The target is a DUF2087 domain-containing protein from Chitinophaga.

Target sequence: MSAVVLQKLQKEFENRLQKAIAYYSILSAFNSLNLQTREIEVLAFAATRGTITPASARREFVRIFDSSLATLENVKCRLIKKGLLQKHGEMYRVNPSIAPDFSGGVIMQINLSSLT

Starting binder sequence: SEEVEELLNLNPDLKLIDFYEEYDEEDDSVLEAYIVEAYGHTIIVFVEYSKDGITAWMAIDDDDPFEPKPFSSEEEMLEWLKEELPKLVEKIQQ

Computed backbone of the complex, before any changes:
Amino acid sequence: MSAVVLQKLQKEFENRLQKAIAYYSILSAFNSLNLQTREIEVLAFAATRGTITPASARREFVRIFDSSLATLENVKCRLIKKGLLQKHGEMYRVNPSIAPDFSGGVIMQINLSSLT
Amino acid sequence: SEEVEELLNLNPDLKLIDFYEEYDEEDDSVLEAYIVEAYGHTIIVFVEYSKDGITAWMAIDDDDPFEPKPFSSEEEMLEWLKEELPKLVEKIQQ
Repeated sequence: MSAVVLQKLQKEFENRLQKAIAYYSILSAFNSLNLQTREIEVLAFAATRGTITPASARREFVRIFDSSLATLENVKCRLIKKGLLQKHGEMYRVNPSIAPDFSGGVIMQINLSSLT
Repeated sequence: SEEVEELLNLNPDLKLIDFYEEYDEEDDSVLEAYIVEAYGHTIIVFVEYSKDGITAWMAIDDDDPFEPKPFSSEEEMLEWLKEELPKLVEKIQQ
């Protein structure tokens, strides 16, 4: 009988935004995306708010993260180039493949295995 | 705009490799991003058209963007791009 090491990690977050920030931090590390702090913040905000296109959303981001519109737009462009933001109609949204519903619980299953 | 695209295509040191456009219905504004390659570096040229005027700025690779500049007309913004892009390219070559 082979033993499988199973470690359960559990954390509670104050709100959806903080949960999403944690999610994208883990995703970035696991997939070696090397996302910068601002990139993770934009992804998390866009995923929890639904989009980052409207002026009200952009101003809210700038206020919450103490950023600037110029920085925000540059980060959006980098995320579009990486395929993490995608144009859906007239708006940019987080790629659906990495956009779980943060209003509920999120469970990530991470399997570490050898190819050999 | 087509005028910005034409200006970028006229510079032999620059290669326009992509373009993104985003419309904001709330503010009735358009943000354009031109992805340009020069000497192994990526330059992004941003142009925002709004009811308050035109704002443009640039960024190189993954660095923080330069300060946004306001313009009262597209002609004024285009003249600024003509002057500043060659300077930026010259610095990149070093």

All structures and binding outcomes here are computed predictions rather than experimental measurements.

## Design 1

E22S/E26Y/D27M replaces three acidic binder residues. E22 hydrogen-bonds to target T53, lies against Y92 and forms a salt bridge with K76; E26 hydrogen-bonds to target S56, and D27 pairs with target R59.

The result is a large predicted loss, so the starting design remains the running best. No reliable binding arrangement emerges, possibly because the new side chains cannot pair with the target's positive charges.

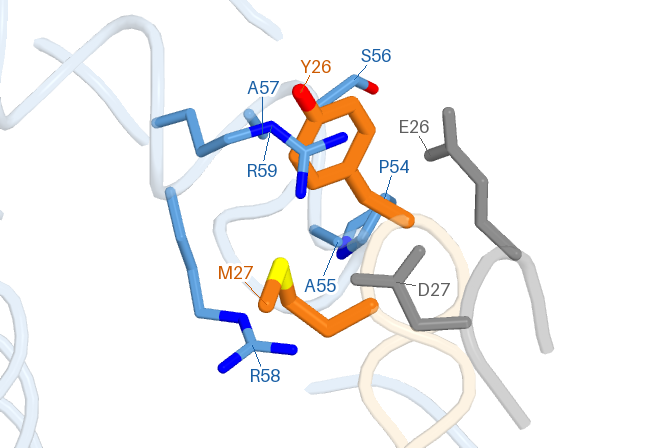
E26Y/D27M near target S56 and R59, overlaid on the earlier pose, with old side chains gray, new ones orange and target residues blue. Dashes in these pictures mark polar contacts in a single prediction; only those that persist from model to model count as bonds in the text.

## Design 2

E22Q/A59G/P65H alters the binder's partner for target K76, an alanine grazing target N74, and a loop proline resting against target A70, T71 and N74.

These mutations are predicted to destabilize the complex severely, and the binder's placement is uncertain. Glutamine keeps glutamate's size without its charge, while glycine and the removal of proline may loosen the backbone.

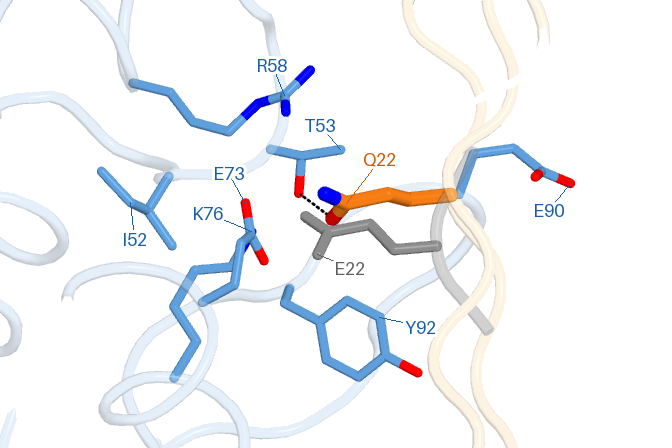
E22Q beside target T53, K76 and Y92.

## Design 3

In E22A/Y23R/D63Y, binder E22 changes along with Y23, which skims target T53 and E90, and D63, which makes a backbone hydrogen bond with target N74.

A large predicted loss follows, with no dependable model of the complex. Alanine can supply neither the side-chain hydrogen bond nor the salt bridge of E22, though the other mutations may also contribute.

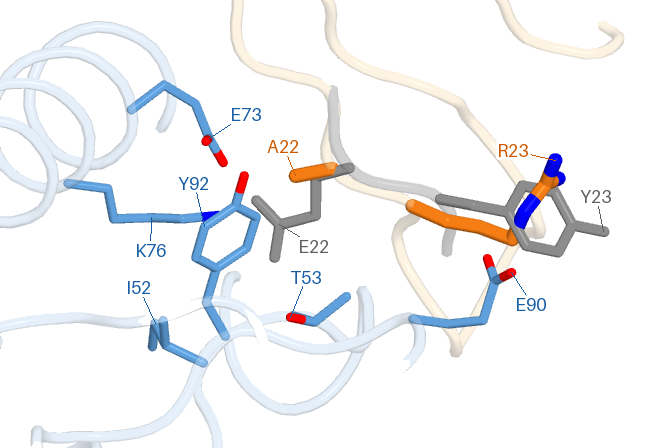
E22A/Y23R near target T53, K76 and E90, overlaid on the earlier pose.

## Design 4

D27V/E48D/D63E removes the binder's charge opposite target R59, shortens E48 at the fringe of target R58, and lengthens D63 beside target N74.

The combination is predicted to destabilize the complex greatly. Its geometry is unresolved, leaving the cause open, but even mutations that preserve charge can move a carboxylate away from its partner.

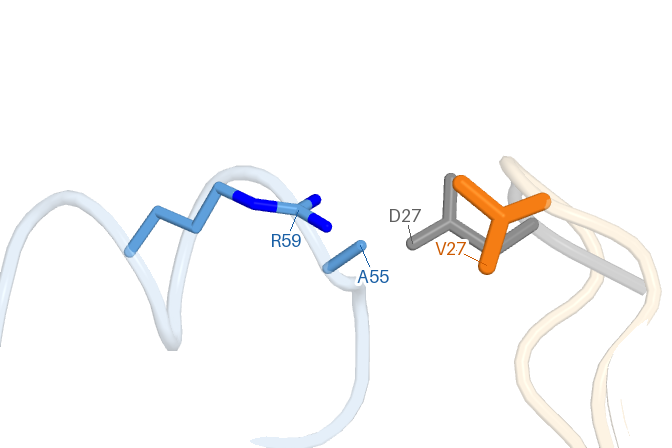
D27V beside target A55 and R59.

## Design 5

E26H/D27S/W57F changes the binder loop that holds target S56 and R59, and shrinks a tryptophan lying against target A70 and E73.

The predicted loss is large, and the binder finds no well-defined position. Stripping acidic groups from the loop is a plausible cause that cannot be separated from the smaller ring at 57.

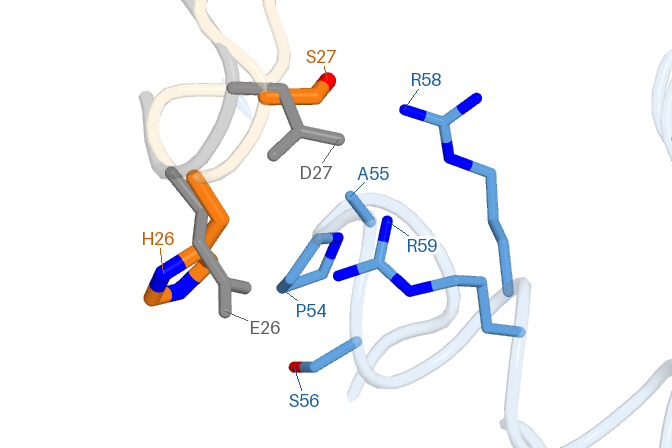
E26H/D27S near target S56 and R59, overlaid on the earlier pose.

## Design 6

Y20I/T42D/P65N replaces binder Y20, which covers target C77 and I80; T42, at the edge of target K81; and P65, against target A70, T71 and N74.

This design is predicted to destabilize the complex sharply and yields no trustworthy pose. Giving up the tyrosine and proline rings may cost more nonpolar contact than an acid near target K81 could repay.

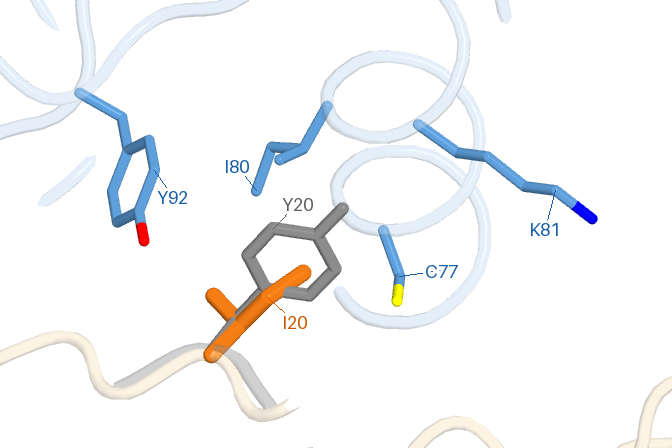
Y20I near target C77 and I80, overlaid on the earlier pose.

## Design 7

Y20M/E22R/T42M puts methionines at the binder positions facing target C77, I80 and K81, and reverses the charge paired with target K76.

Again the predicted loss is large, with the docking left uncertain. Arginine at 22 would ease E22's repulsion from nearby target E73, but it would also face K76 with a like charge, perhaps a poor trade.

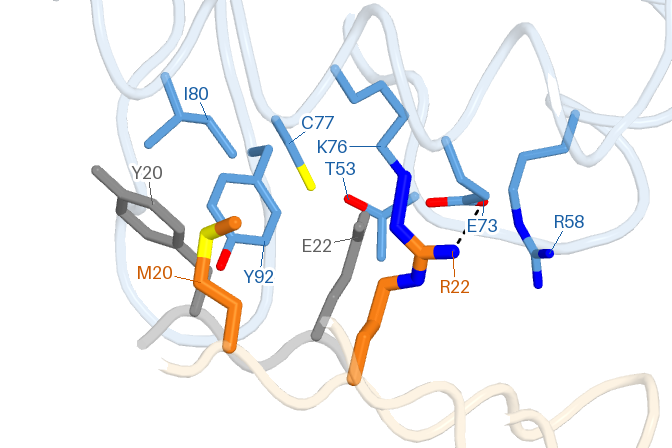
E22R/Y20M near target K76, C77 and I80.

## Design 8

L31R/D61L/F66P changes binder L31, a strand residue against target E73, and two loop residues: D61, which brushes target R78, and F66, which has no consistent target contact.

The outcome is a large predicted gain, and this design becomes the running best. Binder R31 hydrogen-bonds to the backbone of target T53 and forms a salt bridge with E73, despite lying against R58 and near K76. Binder L61 makes backbone hydrogen bonds with target N74 and R78 and leans on R78 and K81, while P66 only grazes target A70.

The new contacts at 31 and 61 probably outweigh the salt bridges that disappear, from binder D24 to target R58 and from binder D27 to target R59. No mutation can be credited individually.

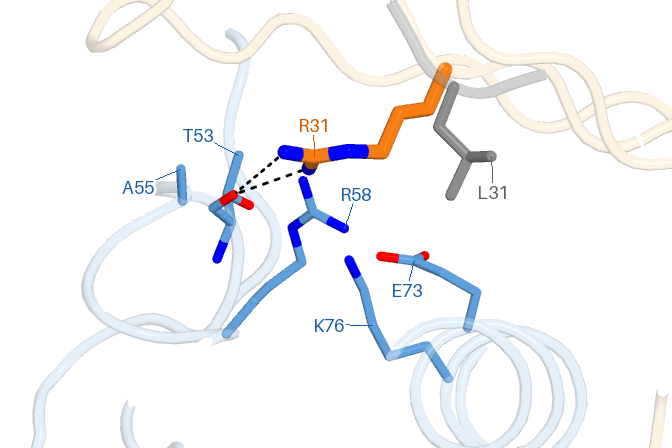
L31R among target T53, R58, E73 and K76.

## Design 9

E22A/F46L/E48P alters binder E22, still paired with target K76; F46, against target E73; and E48, which now forms a salt bridge with target R58.

The mutations are predicted to destabilize the complex heavily, and no credible arrangement is found. Both salt bridges become impossible, and proline may distort the strand around position 48.

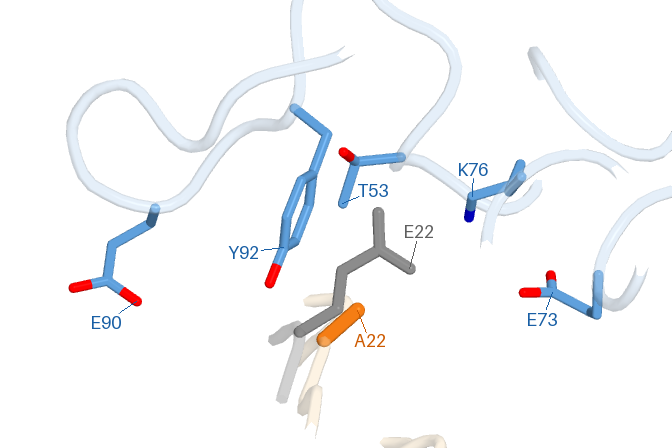
E22A beside target T53, K76 and Y92.

## Design 10

E22D/D24V/L61Q shortens binder E22, replaces D24, which hydrogen-bonds to the backbone of target A55, and puts a polar group in place of the leucine against target R78 and K81.

This brings a large predicted loss and an ill-defined complex. Aspartate retains the charge at 22 but may lack the reach, and valine has no side-chain group for hydrogen bonding.

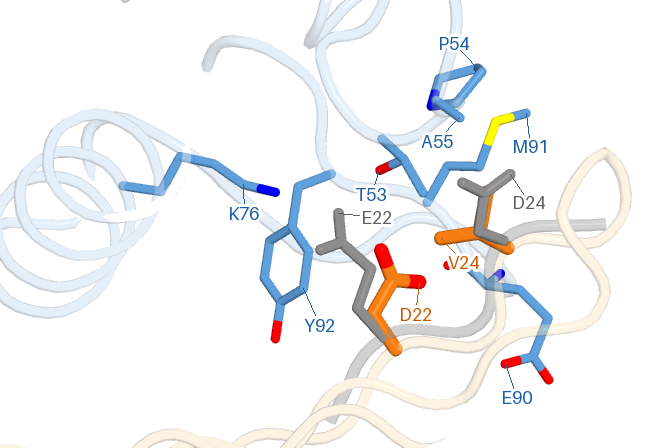
E22D/D24V near target T53, A55 and K76, overlaid on the earlier pose.

## Design 11

E21D/W57F/P68S shortens binder E21, which makes a backbone hydrogen bond with target K87. It also replaces W57, now against target A70 and N74, and P68, also against A70.

The design is predicted to stabilize the complex and is carried forward as the running best. Binder D21 keeps the backbone bond, adds one with target Y92 and forms a salt bridge with K87. Binder F57 sits against target A70 and E73, while S68 has only marginal contact with A70.

The shorter acid may suit target K87 better, although its effect is not isolated. W57F also appears in design 5, so that loss does not reflect a strict need for tryptophan.

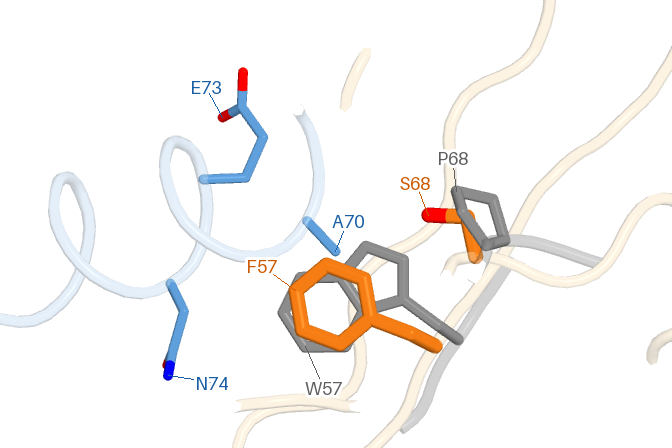
W57F/P68S near target A70, E73 and N74.

## Design 12

R31K/F57K/P65D replaces binder R31, bonded to the backbone of target T53, along with F57 and P65, whose rings meet the target helix around A70.

A large predicted loss results, without a reliable pose. Lysine lacks arginine's flat, branched hydrogen-bonding group, and charges at 57 and 65 may fit poorly against the nonpolar target A70.

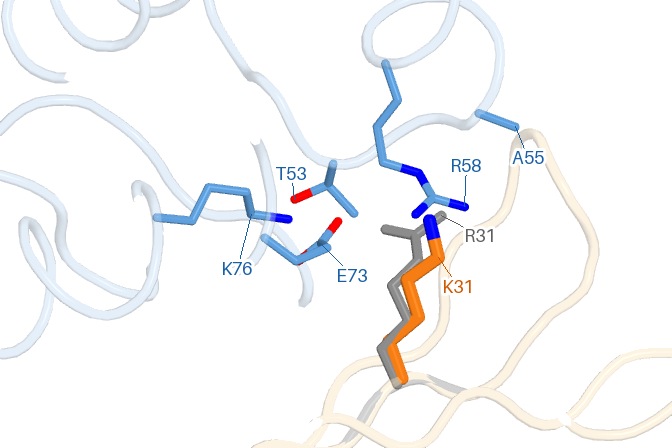
R31K near target T53, R58 and E73, overlaid on the earlier pose.

## Design 13

F46E/L61W/P65A changes the binder's phenylalanine against target E73, its leucine against target R78, and its proline spanning target A70, T71 and N74.

These mutations are predicted to destabilize the complex strongly. Binder E46 gains a salt bridge with target R58 but sits close to the like-charged E73. Binder W61 touches target N74 and R78 without the earlier backbone hydrogen bonds, and binder A65 reaches only A70. Repulsion and a poorer loop fit probably outweigh the new ion pair.

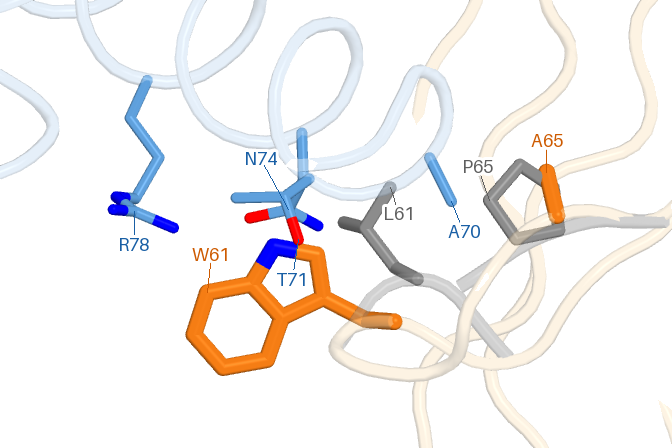
L61W/P65A near target A70, N74 and R78, with the earlier binder overlaid on the new pose.

## Design 14

R31M/I44R/F46Y removes the binder arginine bonded to target T53, introduces one at I44, which lies against target N74 and C77, and adds a hydroxyl to F46 beside target E73.

The predicted loss is large. Binder R44 forms a salt bridge and a backbone hydrogen bond with target E73, and binder Y46 stays against that residue. Binder M31, however, only skims the target, suggesting that a new bond to E73 does not make up for the one lost at T53.

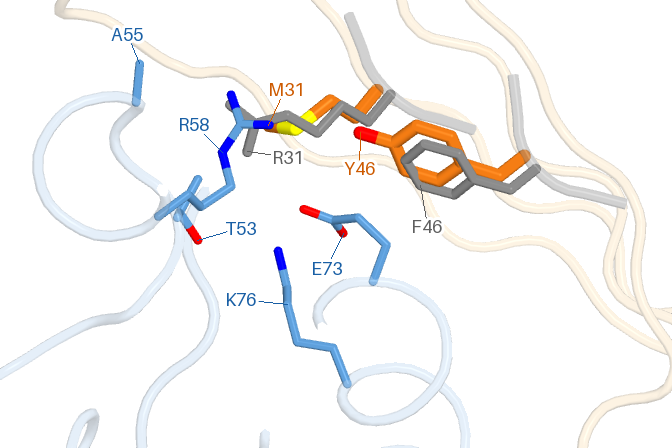
R31M/F46Y near target T53, R58 and E73.

## Design 15

E22H/D27Y/R31A replaces binder E22 and R31, both hydrogen-bonded to target T53, and D27, now only lightly in contact with target A55.

The set is predicted to destabilize the complex greatly. Binder Y27 spreads over target A55, S56 and R59, but H22 merely rests against target T53 and M91, and A31 hardly reaches the target. The salt bridges to target K76 and K87 disappear. Added surface contact seems a poor substitute for these polar interactions.

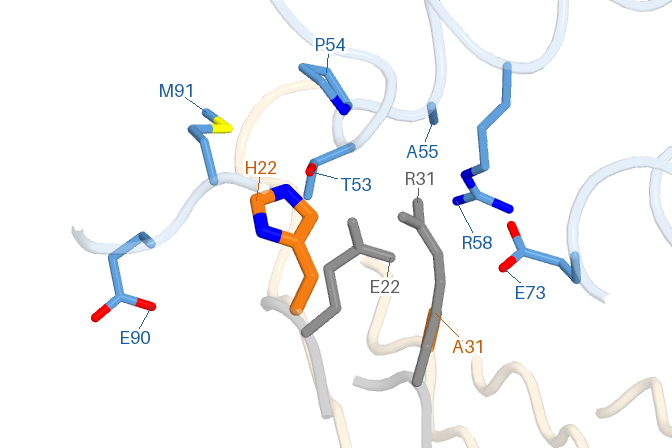
E22H/R31A near target T53, R58 and M91.

## Design 16

D21L/E22K/D27R removes the binder acids paired with target K87 and K76, as well as the one near target A55.

It produces a large predicted loss, and the binder's position cannot be established. The added positive charges likely disfavor a target surface already rich in lysine and arginine.

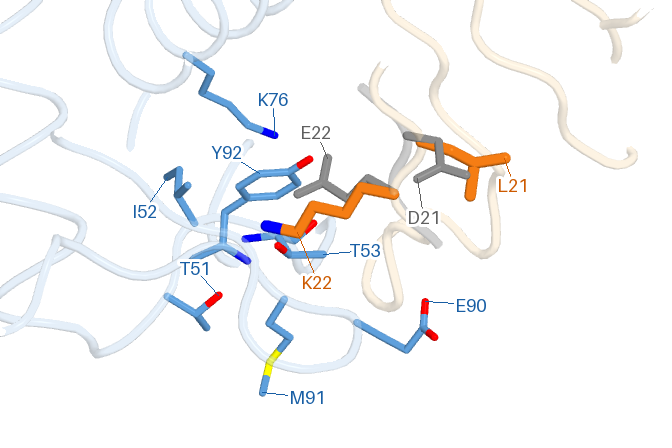
E22K/D21L near target T53, K76 and Y92, overlaid on the earlier pose.

## Design 17

D21E/R31I/L61D restores the starting residues at binder positions 21 and 61, which engage target K87 and R78, and replaces the arginine bonded to target T53.

The design is predicted to destabilize the complex substantially. Binder E21 keeps only its backbone bond with target K87, binder D61 only its backbone bond with target N74, and binder I31 makes just glancing contact. The result fits a role for the contacts gained in designs 8 and 11, without ranking them.

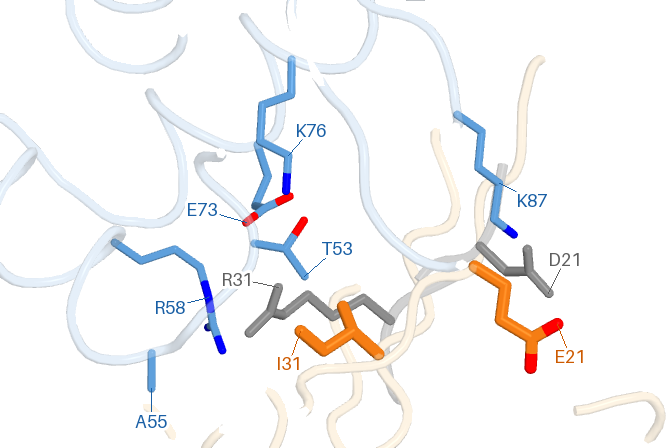
R31I/D21E near target T53, R58 and K87.

## Design 18

D21Y/E22F/F57S puts aromatic rings in place of the binder acids paired with target K87 and K76, and removes the ring against target A70 and E73.

The outcome is a large predicted loss. Binder F22 lies against target T53, P54 and E90, binder Y21 only brushes E90, and binder S57 has no lasting contact. Losing the salt bridges and the nonpolar contact at 57 probably explains the decline.

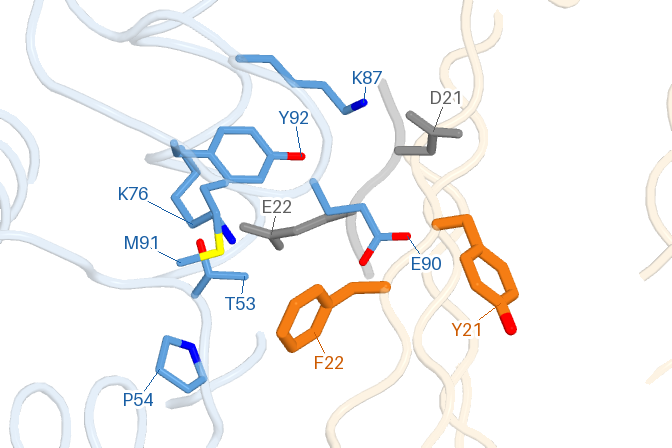
E22F/D21Y near target T53, K87 and E90.

## Design 19

E22Q/E26F/F46L neutralizes the binder's partner for target K76, replaces the glutamate hydrogen-bonded to target S56, and shrinks the residue against target E73.

The predicted loss is large, and the binder shifts on the target. Binder Q22 now hydrogen-bonds to target Q36, F26 loses consistent contact, and L46 touches target E73 and C77. The shift suggests that the acids at 22 and 26 help hold the binder in register.

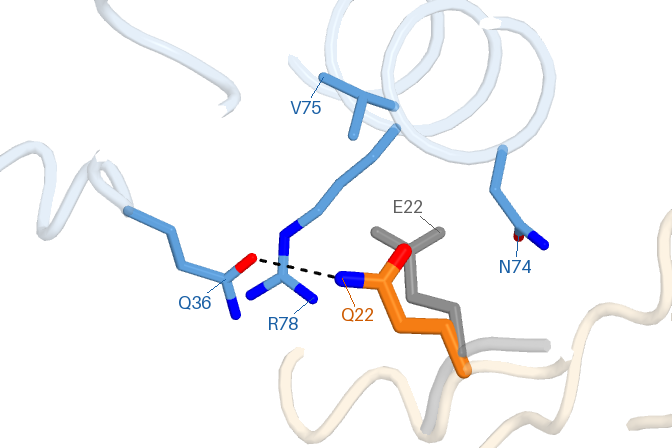
E22Q near target Q36, N74 and R78, with the earlier binder overlaid on the new pose.

## The best design and what the predictions favor

Design 11 is the best overall. It carries E21D/L31R/W57F/D61L/F66P/P68S, has a confidently modelled interface and represents a large predicted gain over the start.

Final binder sequence: SEEVEELLNLNPDLKLIDFYDEYDEEDDSVREAYIVEAYGHTIIVFVEYSKDGITAFMAILDDDPPESKPFSSEEEMLEWLKEELPKLVEKIQQ

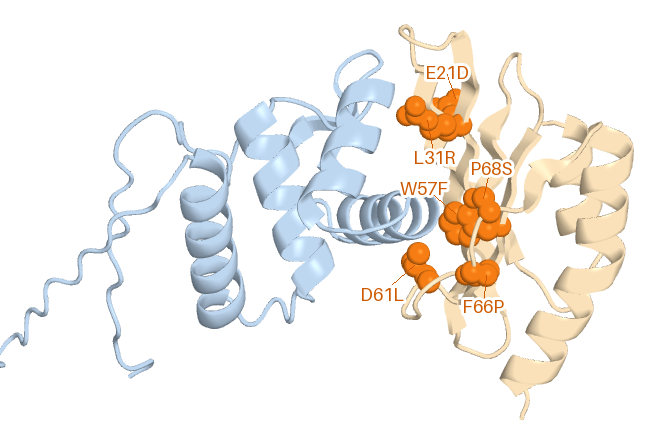
The final complex, with the target pale blue, the binder pale orange and side chains that differ from the start as orange spheres.

Because mutations always come in groups, preferences at single positions are inferences. The predictions favor an acidic first strand and adjoining loop on the binder: D21 for target K87, E22 for target T53 and K76, D24 for the backbone of target A55, and E26 for target S56. Every design that replaces E22 shows a large predicted loss, even with aspartate or glutamine. On neighboring strands, the predictions favor arginine at 31, reaching the backbone of target T53, and glutamate at 48, paired with target R58.

Along the target helix from A70 to K81, the favored binder side chains are mostly nonpolar: Y20, I35 and I44 around target C77, aromatic rings at 46 and 57 against target E73, leucine at 61 against target R78, and proline at 65 over target A70, T71 and N74. Backbone hydrogen bonds at binder positions 61 and 63 secure this loop to target N74.

The predictions disfavor removing or reversing the binder's charges at 21 and 22, replacing R31, and putting charged or small residues in place of the rings at 46, 57 and 65. A new salt bridge or extra surface contact brings no predicted gain in the designs that give up these anchors.